Refining a minibinder against Escherichia coli YgeO

The target is YgeO, a putative uncharacterized protein from Escherichia coli. The binding site is mostly helical, with a short loop and a mix of hydrophobic and charged side chains.

Target sequence, possibly one domain of the protein: MSGNIGANPINNWNLLPLICLLSGCHFYRERFAERGFFYKVPDVLRDYLSAIPLEINEKARYKPGIANYHNIITCGFSTLLPYIRQQPLAMQQRFNLLFPDFVDHIQSPLPLASTLLERITFYAKKNRDELDKISCKWCCD

Starting binder, 68 residues long: MKRKLTAKEKFGLKFVKKQKPFIKRTLKKMKKNGEKDEDILNSLVELKRDDYGGEAIKEELKELLKEV

Predicted structure:
């Protein structure tokens, strides 16, 4: 694992929905345990959460709500906003269509450290097929 | 005999159909900015190719482009 390509989500635009999902799950891990909603958390997500712990400074920056698809994706999209907004308008418009329509209302960015974003991106790339199945299932539920 | 859609293709069609107003609003903005229908369609099919079965959603996107 190396290179700056992983730190820029635009270079991995086809992974943006998965990076969004993983970023949101990163902040929601404690809600999964407390609510029992993710008691059946798939192995790929459990391994991800164990490999990339939530840091104290990150915990102070975001207070998770109820653990559901909408809130998790909202959180994850907020982490992508700084990168999406650096792009030309035409690309921003295209990237937004990769996500559910409720992202249209999200305004407040939640910047991640570039090293964290690199690790999330690498994990999404490595586990794409399994994560795609989870994303599709949660979106339909 | 028509081919059977894969799970990703079915999901992609469902996703597009659930979000038609959002997609149409965005397509309208792209056309107002001067983009040609063909360029819009091709870029969206490529963007969604791996995630939502881009070829399978092409006809839905084409129909939405006609409506804006």
């Amino acid at each position: 694992m190396s290179g700056n390509i992983g730190a820029n989500p635009i270079n991995n635009w086809n992974l943006l929905p998965l990076i969004c999902l993983l970023s949101g799950c990163h902040f929601y891990r404690e809600r999964f345990a407390e609510r029992g909603f993710f008691y059946k958390v798939p192995d790929v997500l459990r391994d991800y959460l164990s490999a990339i712990p939530l840091e104290i400074n990150e915990k102070a920056r975001y207070k998770p709500g109820i653990a559901n698809y909408h809130n998790i994706i909202t959180c994850g999209f907020s982490t992508l906003l700084p990168y999406i907004r650096q792009q030309p308008l035409a690309m921003q418009q295209r990237f937004n269509l990769l996500f559910p329509d409720f992202v249209d209302h999200i305004q407040s960015p939640l910047p991640l450290a570039s090293t964290l974003l690199e690790r999330i991106t690498f994990y999404a790339k490595k586990n794409r097929d399994e994560l795609d199945k989870i994303s599709c299932k949660w979106c339909c539920d | 005999m028509k081919r059977k859609l894969t799970a990703k293709e079915k999901f992609g069609l469902k996703f597009v159909k659930k979000q038609k107003p959002f997609i149409k609003r965005t397509l309208k903005k792209m056309k107002k900015n001067g983009e040609k229908d063909e360029d819009i369609l091709n870029s969206l099919v490529e963007l969604k190719r791996d995630d939502y079965g881009g070829e399978a959603i092409k006809e839905e996107l084409k129909e939405l482009l006609k409506e804006v």

The binder meets the target mainly through the first two of its three helices. Each candidate is made from the best design so far, the incumbent, and compared with it. All structures and binding outcomes here are computer predictions, not measurements.

1. Lys14Val + Leu47Trp is predicted to destabilize the complex. In binder helix 2, Leu47 rests against target Trp13, Arg94, Phe95 and Leu98. Tryptophan trades Leu98 for target Met91, and binder Ser43 stops packing against Arg94. In helix 1, valine gives up a faint contact with target Cys140. The bulky indole may fit poorly, but either mutation could be responsible.

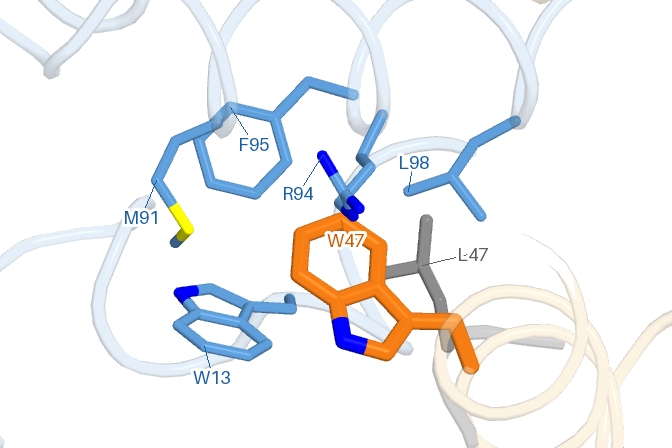
Leu47Trp, with the old side chain in gray, the new one in orange, and target Trp13, Met91, Arg94, Phe95 and Leu98 in blue. The close-ups each come from a single predicted structure, whose polar contacts are dashed; only those that persist from model to model count as bonds in the text.

2. The Gln19Met + Asp39Trp candidate is expected to bind far less tightly than the incumbent. Gln19, in binder helix 1, hydrogen-bonds to the backbone of target Phe99 and Asp101, while Asp39 in helix 2 only grazes target Arg94. The mutant cannot be placed reliably on the target. Methionine lacks the amide that makes those bonds, a plausible cause, although the tryptophan may also interfere.

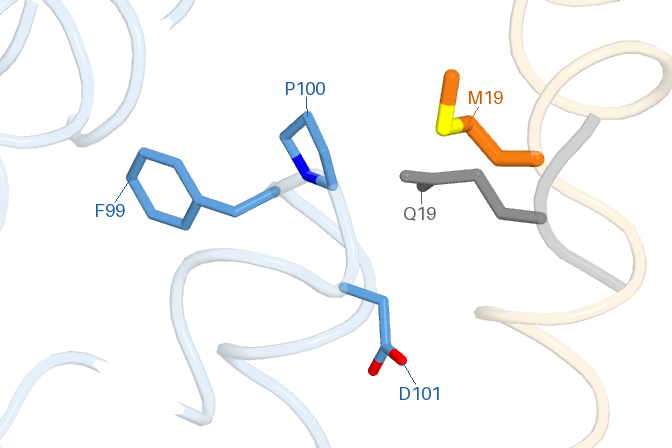
Gln19Met beside target Phe99, Pro100 and Asp101.

3. Against the incumbent, Phe15Ile is predicted to make a far poorer binder. Phe15, in binder helix 1, lies against the target loop residues Phe99 and Pro100. With isoleucine, no dependable binding mode emerges. Aromatic rings pack well against proline and other rings, so this single mutation suggests that the loop needs a broad, flat partner.

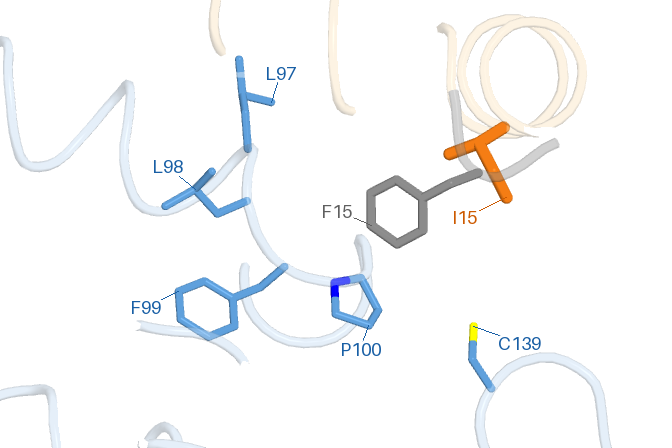
Phe15Ile with target Leu98, Phe99, Pro100 and Cys139.

4. Phe22Asp + Ile23Phe weakens predicted binding. In binder helix 1, Phe22 covers target Asn96, Leu97, Asp101 and Asp104. Aspartate packs only against Asp101 and brings a negative charge close to Asp104. Phe23 meets target Leu97 more fully than isoleucine does, but binder Asp51 loses its salt bridge to target Arg128. Charge repulsion is a likely contributor, though it is not tested separately.

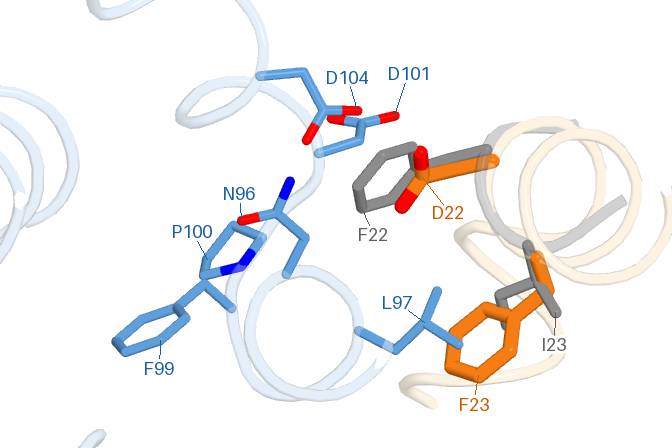
Phe22Asp + Ile23Phe with target Asn96, Leu97, Asp101 and Asp104.

5. Phe15Val greatly destabilizes the modelled complex. The binder's ring contact with target Phe99 and Pro100 is removed, and no trustworthy arrangement remains. Like isoleucine, valine is branched near the backbone and suits helices only modestly. Hydrophobicity alone seems insufficient here.

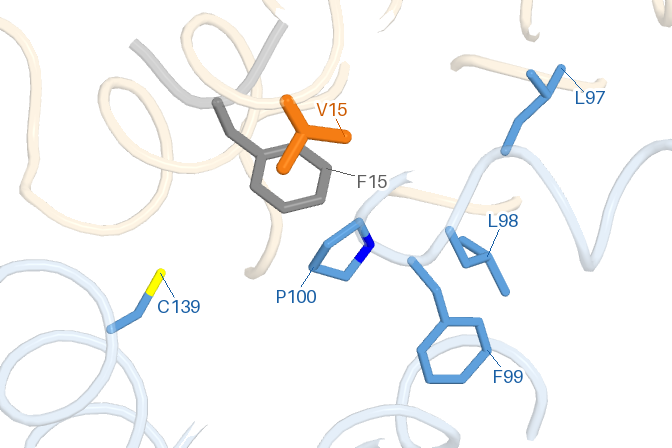
Phe15Val with target Leu98, Phe99, Pro100 and Cys139.

6. The Glu35Tyr + Glu46Ile candidate may well bind far less tightly, according to the prediction. Glu35, in a binder loop, forms a salt bridge with target Arg94, and Glu46 in helix 2 brushes target Trp13. Neutral tyrosine cannot replace that charge pair. This may explain the loss, but the mutant's placement is uncertain and the mutations are not separated.

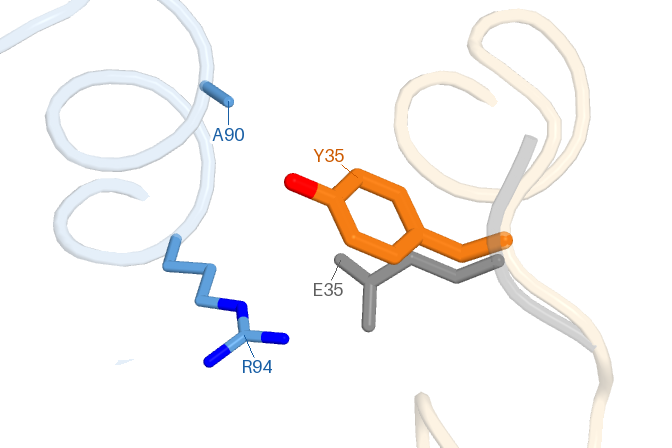
Glu35Tyr near target Ala90 and Arg94, with the old binder overlaid on the new pose.

7. Phe15Ile + Leu44Trp is predicted to give a much poorer binder, with no reliable docking. Binder Leu44, in helix 2, normally contacts target Leu97. Since replacing the ring at binder position 15 with isoleucine is already very damaging alone, the result shows only that tryptophan does not rescue it.

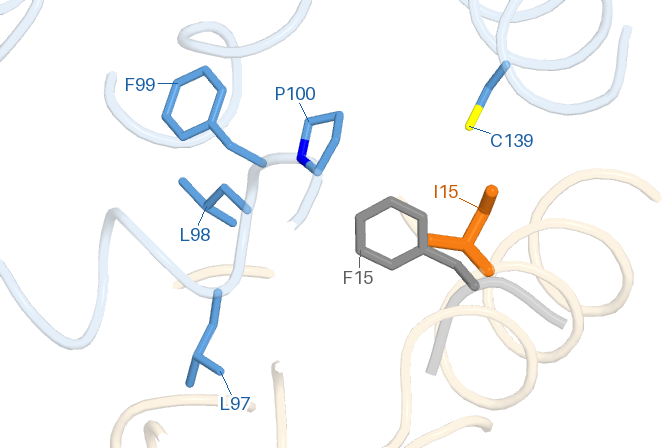
Phe15Ile in the double mutant, with target Leu97, Phe99 and Pro100.

8. Gln19Ile + Met30Trp sharply weakens computed binding. Isoleucine cannot make binder Gln19's hydrogen bonds to the target backbone. Farther along helix 1, flexible Met30 lies against target Gln93 and Arg94, where a rigid indole may be awkward. With no credible structure for the mutant complex, both explanations remain open.

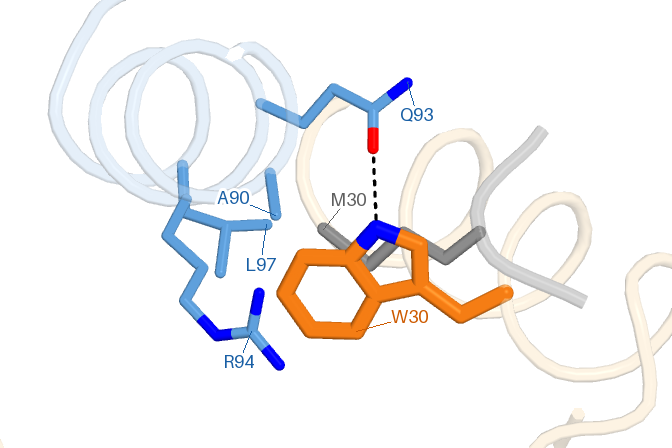
Met30Trp with target Ala90, Gln93, Arg94 and Leu97.

9. Phe22Lys leaves the predicted stability of the complex about unchanged. The lysine forms a salt bridge with target Asp104 and hydrogen-bonds to the backbone of target Asn96, Phe99 and Pro100. However, the ring's packing against target Leu97 disappears, as does binder Lys48's hydrogen bond to that residue. Gains and losses appear to cancel, and the incumbent stays.

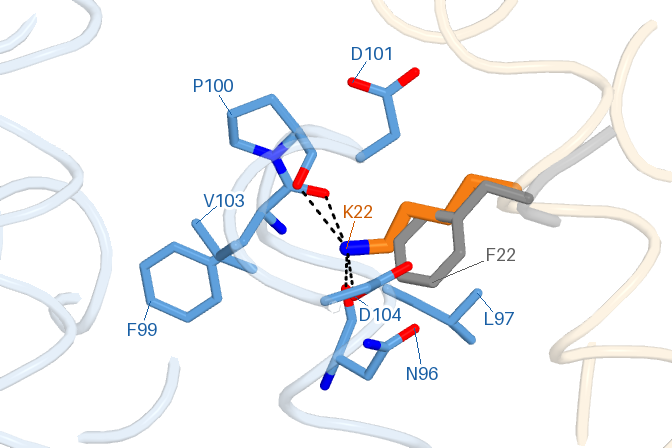
Phe22Lys with target Asn96, Leu97, Phe99, Pro100 and Asp104.

10. The Phe22Lys + Glu59Asp candidate is expected to bind about as tightly as the incumbent. Lysine again exchanges aromatic packing for backbone hydrogen bonds and a salt bridge to target Asp104. Binder position 59, in helix 3, has no lasting target contact with either side chain, consistent with its shortening making little difference. Neither mutation is kept.

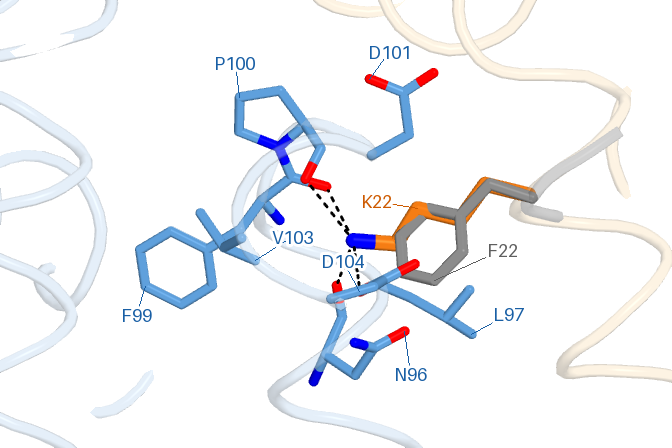
Phe22Lys in the double mutant, with target Asn96, Pro100, Asp101 and Asp104.

11. Against the incumbent, Gln19Lys + Ile40Tyr is predicted to make a far poorer binder, with no well-defined placement. Lysine can donate hydrogen bonds but cannot reproduce glutamine's amide against the target backbone. Ile40, in binder helix 2, only skims target Arg94. Every Gln19 replacement so far fares badly, which suggests that the amide matters, although each comes with a second mutation.

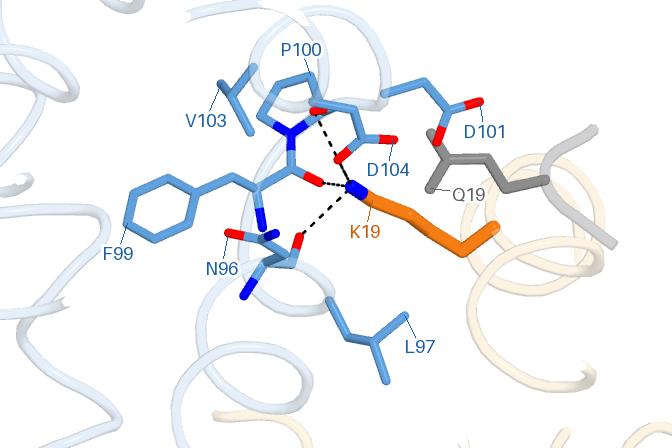
Gln19Lys near target Phe99, Pro100 and Asp101, with the old binder overlaid on the new pose.

12. Asp51Asn + Lys66Glu improves predicted binding. Asp51, in binder helix 2, pairs with target Arg128 but also sits near the negative target Asp132. Asparagine removes that like charge, hydrogen-bonds to Arg128 and the backbone of target Asn14, and packs against target Pro17. Binder position 66, in helix 3, makes no steady contact, so Asn51 is the likelier cause, though this is unproven. Both mutations are carried forward.

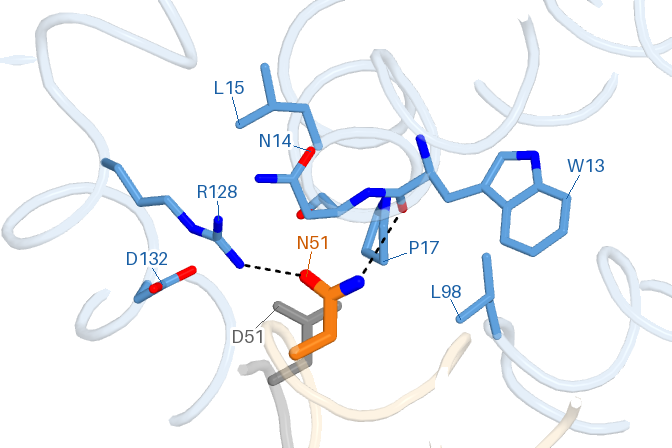
Asp51Asn with target Asn14, Pro17, Arg128 and Asp132.

13. Phe22Lys + Ile23Tyr stabilizes the modelled complex. Lysine again bonds to the target backbone and Asp104, this time retaining contact with target Leu97. Where Ile23 hardly reaches Leu97, tyrosine packs against it and hydrogen-bonds to its backbone. Lysine alone is neutral on the starting design, so tyrosine may supply the gain or complement it, but it is never tested alone. Both mutations join the incumbent.

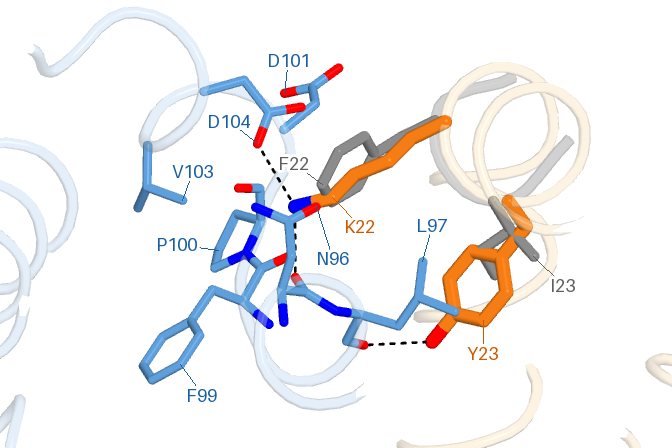
Phe22Lys + Ile23Tyr with target Asn96, Leu97, Phe99, Pro100 and Asp104.

14. The Phe15Met + Asn51Tyr candidate is expected to bind less tightly than the incumbent. Methionine leaves target Leu98, Phe99 and Pro100 for Cys139, and binder Gln19 loses packing too. Tyr51 keeps contact with target Pro17 but shifts its backbone hydrogen bond from target Asn14 to Leu18. A cost for losing the ring fits the other Phe15 results, although tyrosine may share the blame.

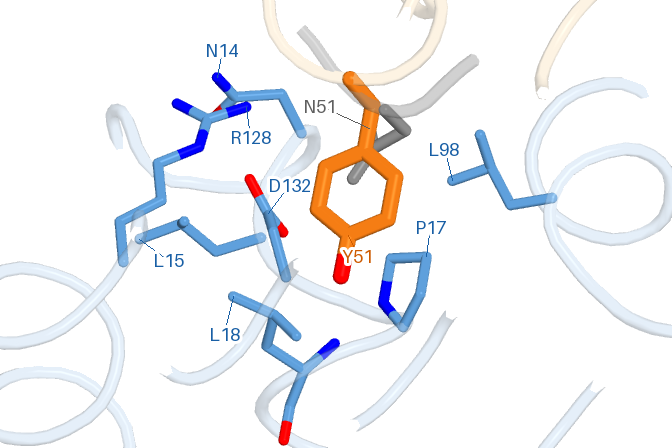
Asn51Tyr with target Asn14, Pro17, Leu18 and Arg128.

15. Against the incumbent, Lys48Met is predicted to make a better binder. Lys48, in binder helix 2, hydrogen-bonds to the backbone of target Leu97, whereas methionine only brushes Leu97 and Leu98. The contacts do not explain the gain. Possibly a neutral side chain is easier to bury beside these leucines. The mutation is kept.

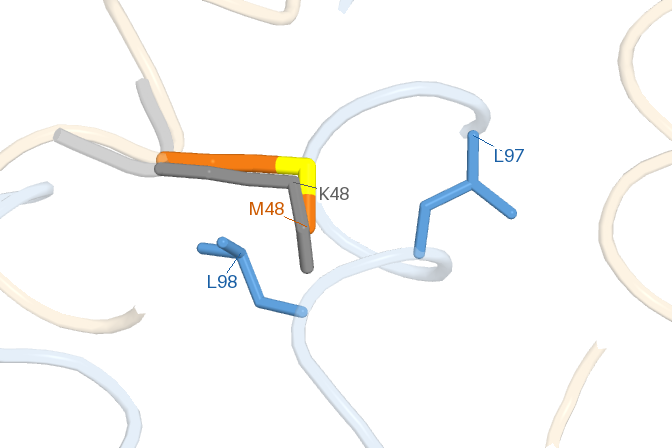
Lys48Met beside target Leu97 and Leu98.

16. Leu47Tyr has little effect on predicted binding and is not adopted. Tyrosine retains target Trp13, Arg94 and Phe95 but loses Leu98. Tryptophan loses the same contact in candidate 1, so that loss alone probably does not account for the earlier decline.

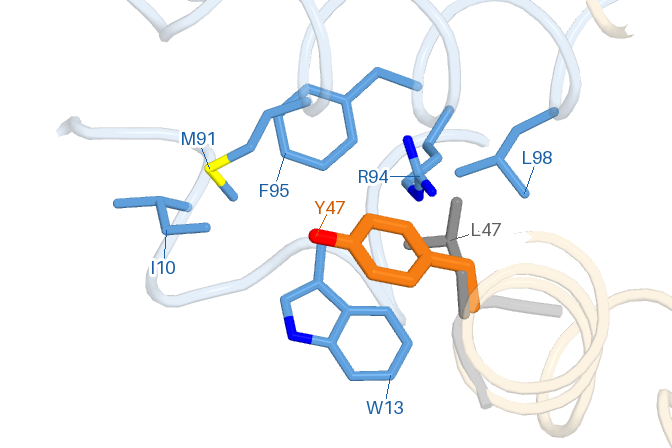
Leu47Tyr with target Trp13, Arg94, Phe95 and Leu98.

17. Asp50Val leaves the modelled complex about as stable as before. Asp50, in binder helix 2, hydrogen-bonds to target Asn14 and, through its own backbone, to target Arg128. Valine packs against both instead, apparently an even trade. Aspartate stays.

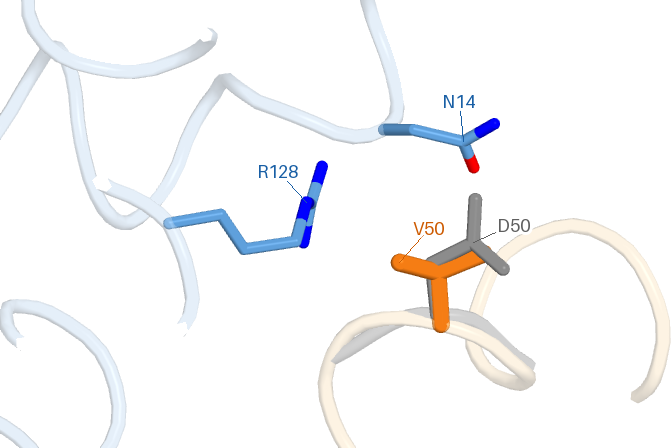
Asp50Val with target Asn14 and Arg128.

18. Taken alone, Ser43Gln is predicted to bind about as tightly as the incumbent. At this position in binder helix 2, both side chains hydrogen-bond to target Arg94, though only serine also packs against it. That packing seems dispensable, but without a gain the incumbent stands.

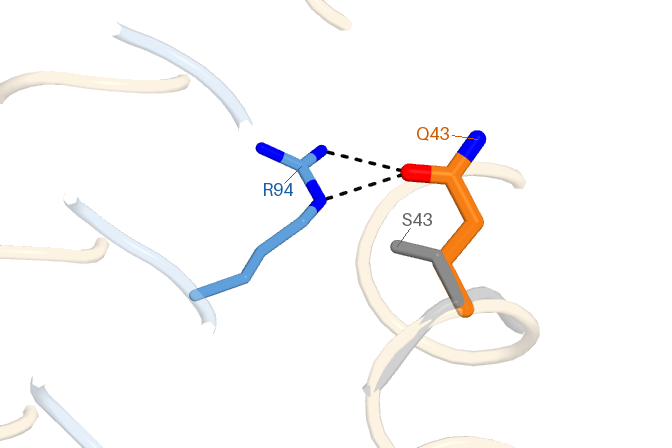
Ser43Gln beside target Arg94.

The best design is candidate 15, which carries Phe22Lys + Ile23Tyr + Lys48Met + Asp51Asn + Lys66Glu. It is predicted to bind far better than the starting design, and its interface is modelled with confidence.

Final sequence: MKRKLTAKEKFGLKFVKKQKPKYKRTLKKMKKNGEKDEDILNSLVELMRDNYGGEAIKEELKELLEEV

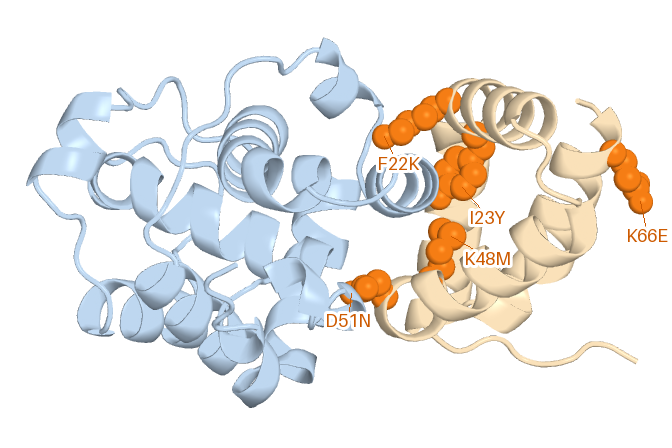
The final complex, with the target in pale blue, the binder in pale orange and the side chains that differ from the start as orange spheres.

In binder helix 1, the predictions favor an aromatic ring at position 15 against target Phe99 and Pro100, and probably glutamine at 19 to bond with the adjacent backbone. They favor Lys22 and Tyr23 together, the first pairing with target Asp104 and the second holding target Leu97. Binder Phe11 also lies against the target's cysteines, though its role is untested.

In helix 2, they favor neutral methionine over lysine at 48 and, with less certainty, a neutral amide at 51 near target Asn14, Arg128 and Asp132. Leucine or tyrosine at 47 covers target Trp13 and Phe95. Binder position 43 accepts serine or glutamine, and 50 accepts aspartate or valine.

The clearest thing to avoid is a branched aliphatic residue such as isoleucine or valine at binder position 15. Paired mutations also argue against replacing binder Gln19, placing a negative charge at 22, or removing the salt bridge between binder Glu35 and target Arg94.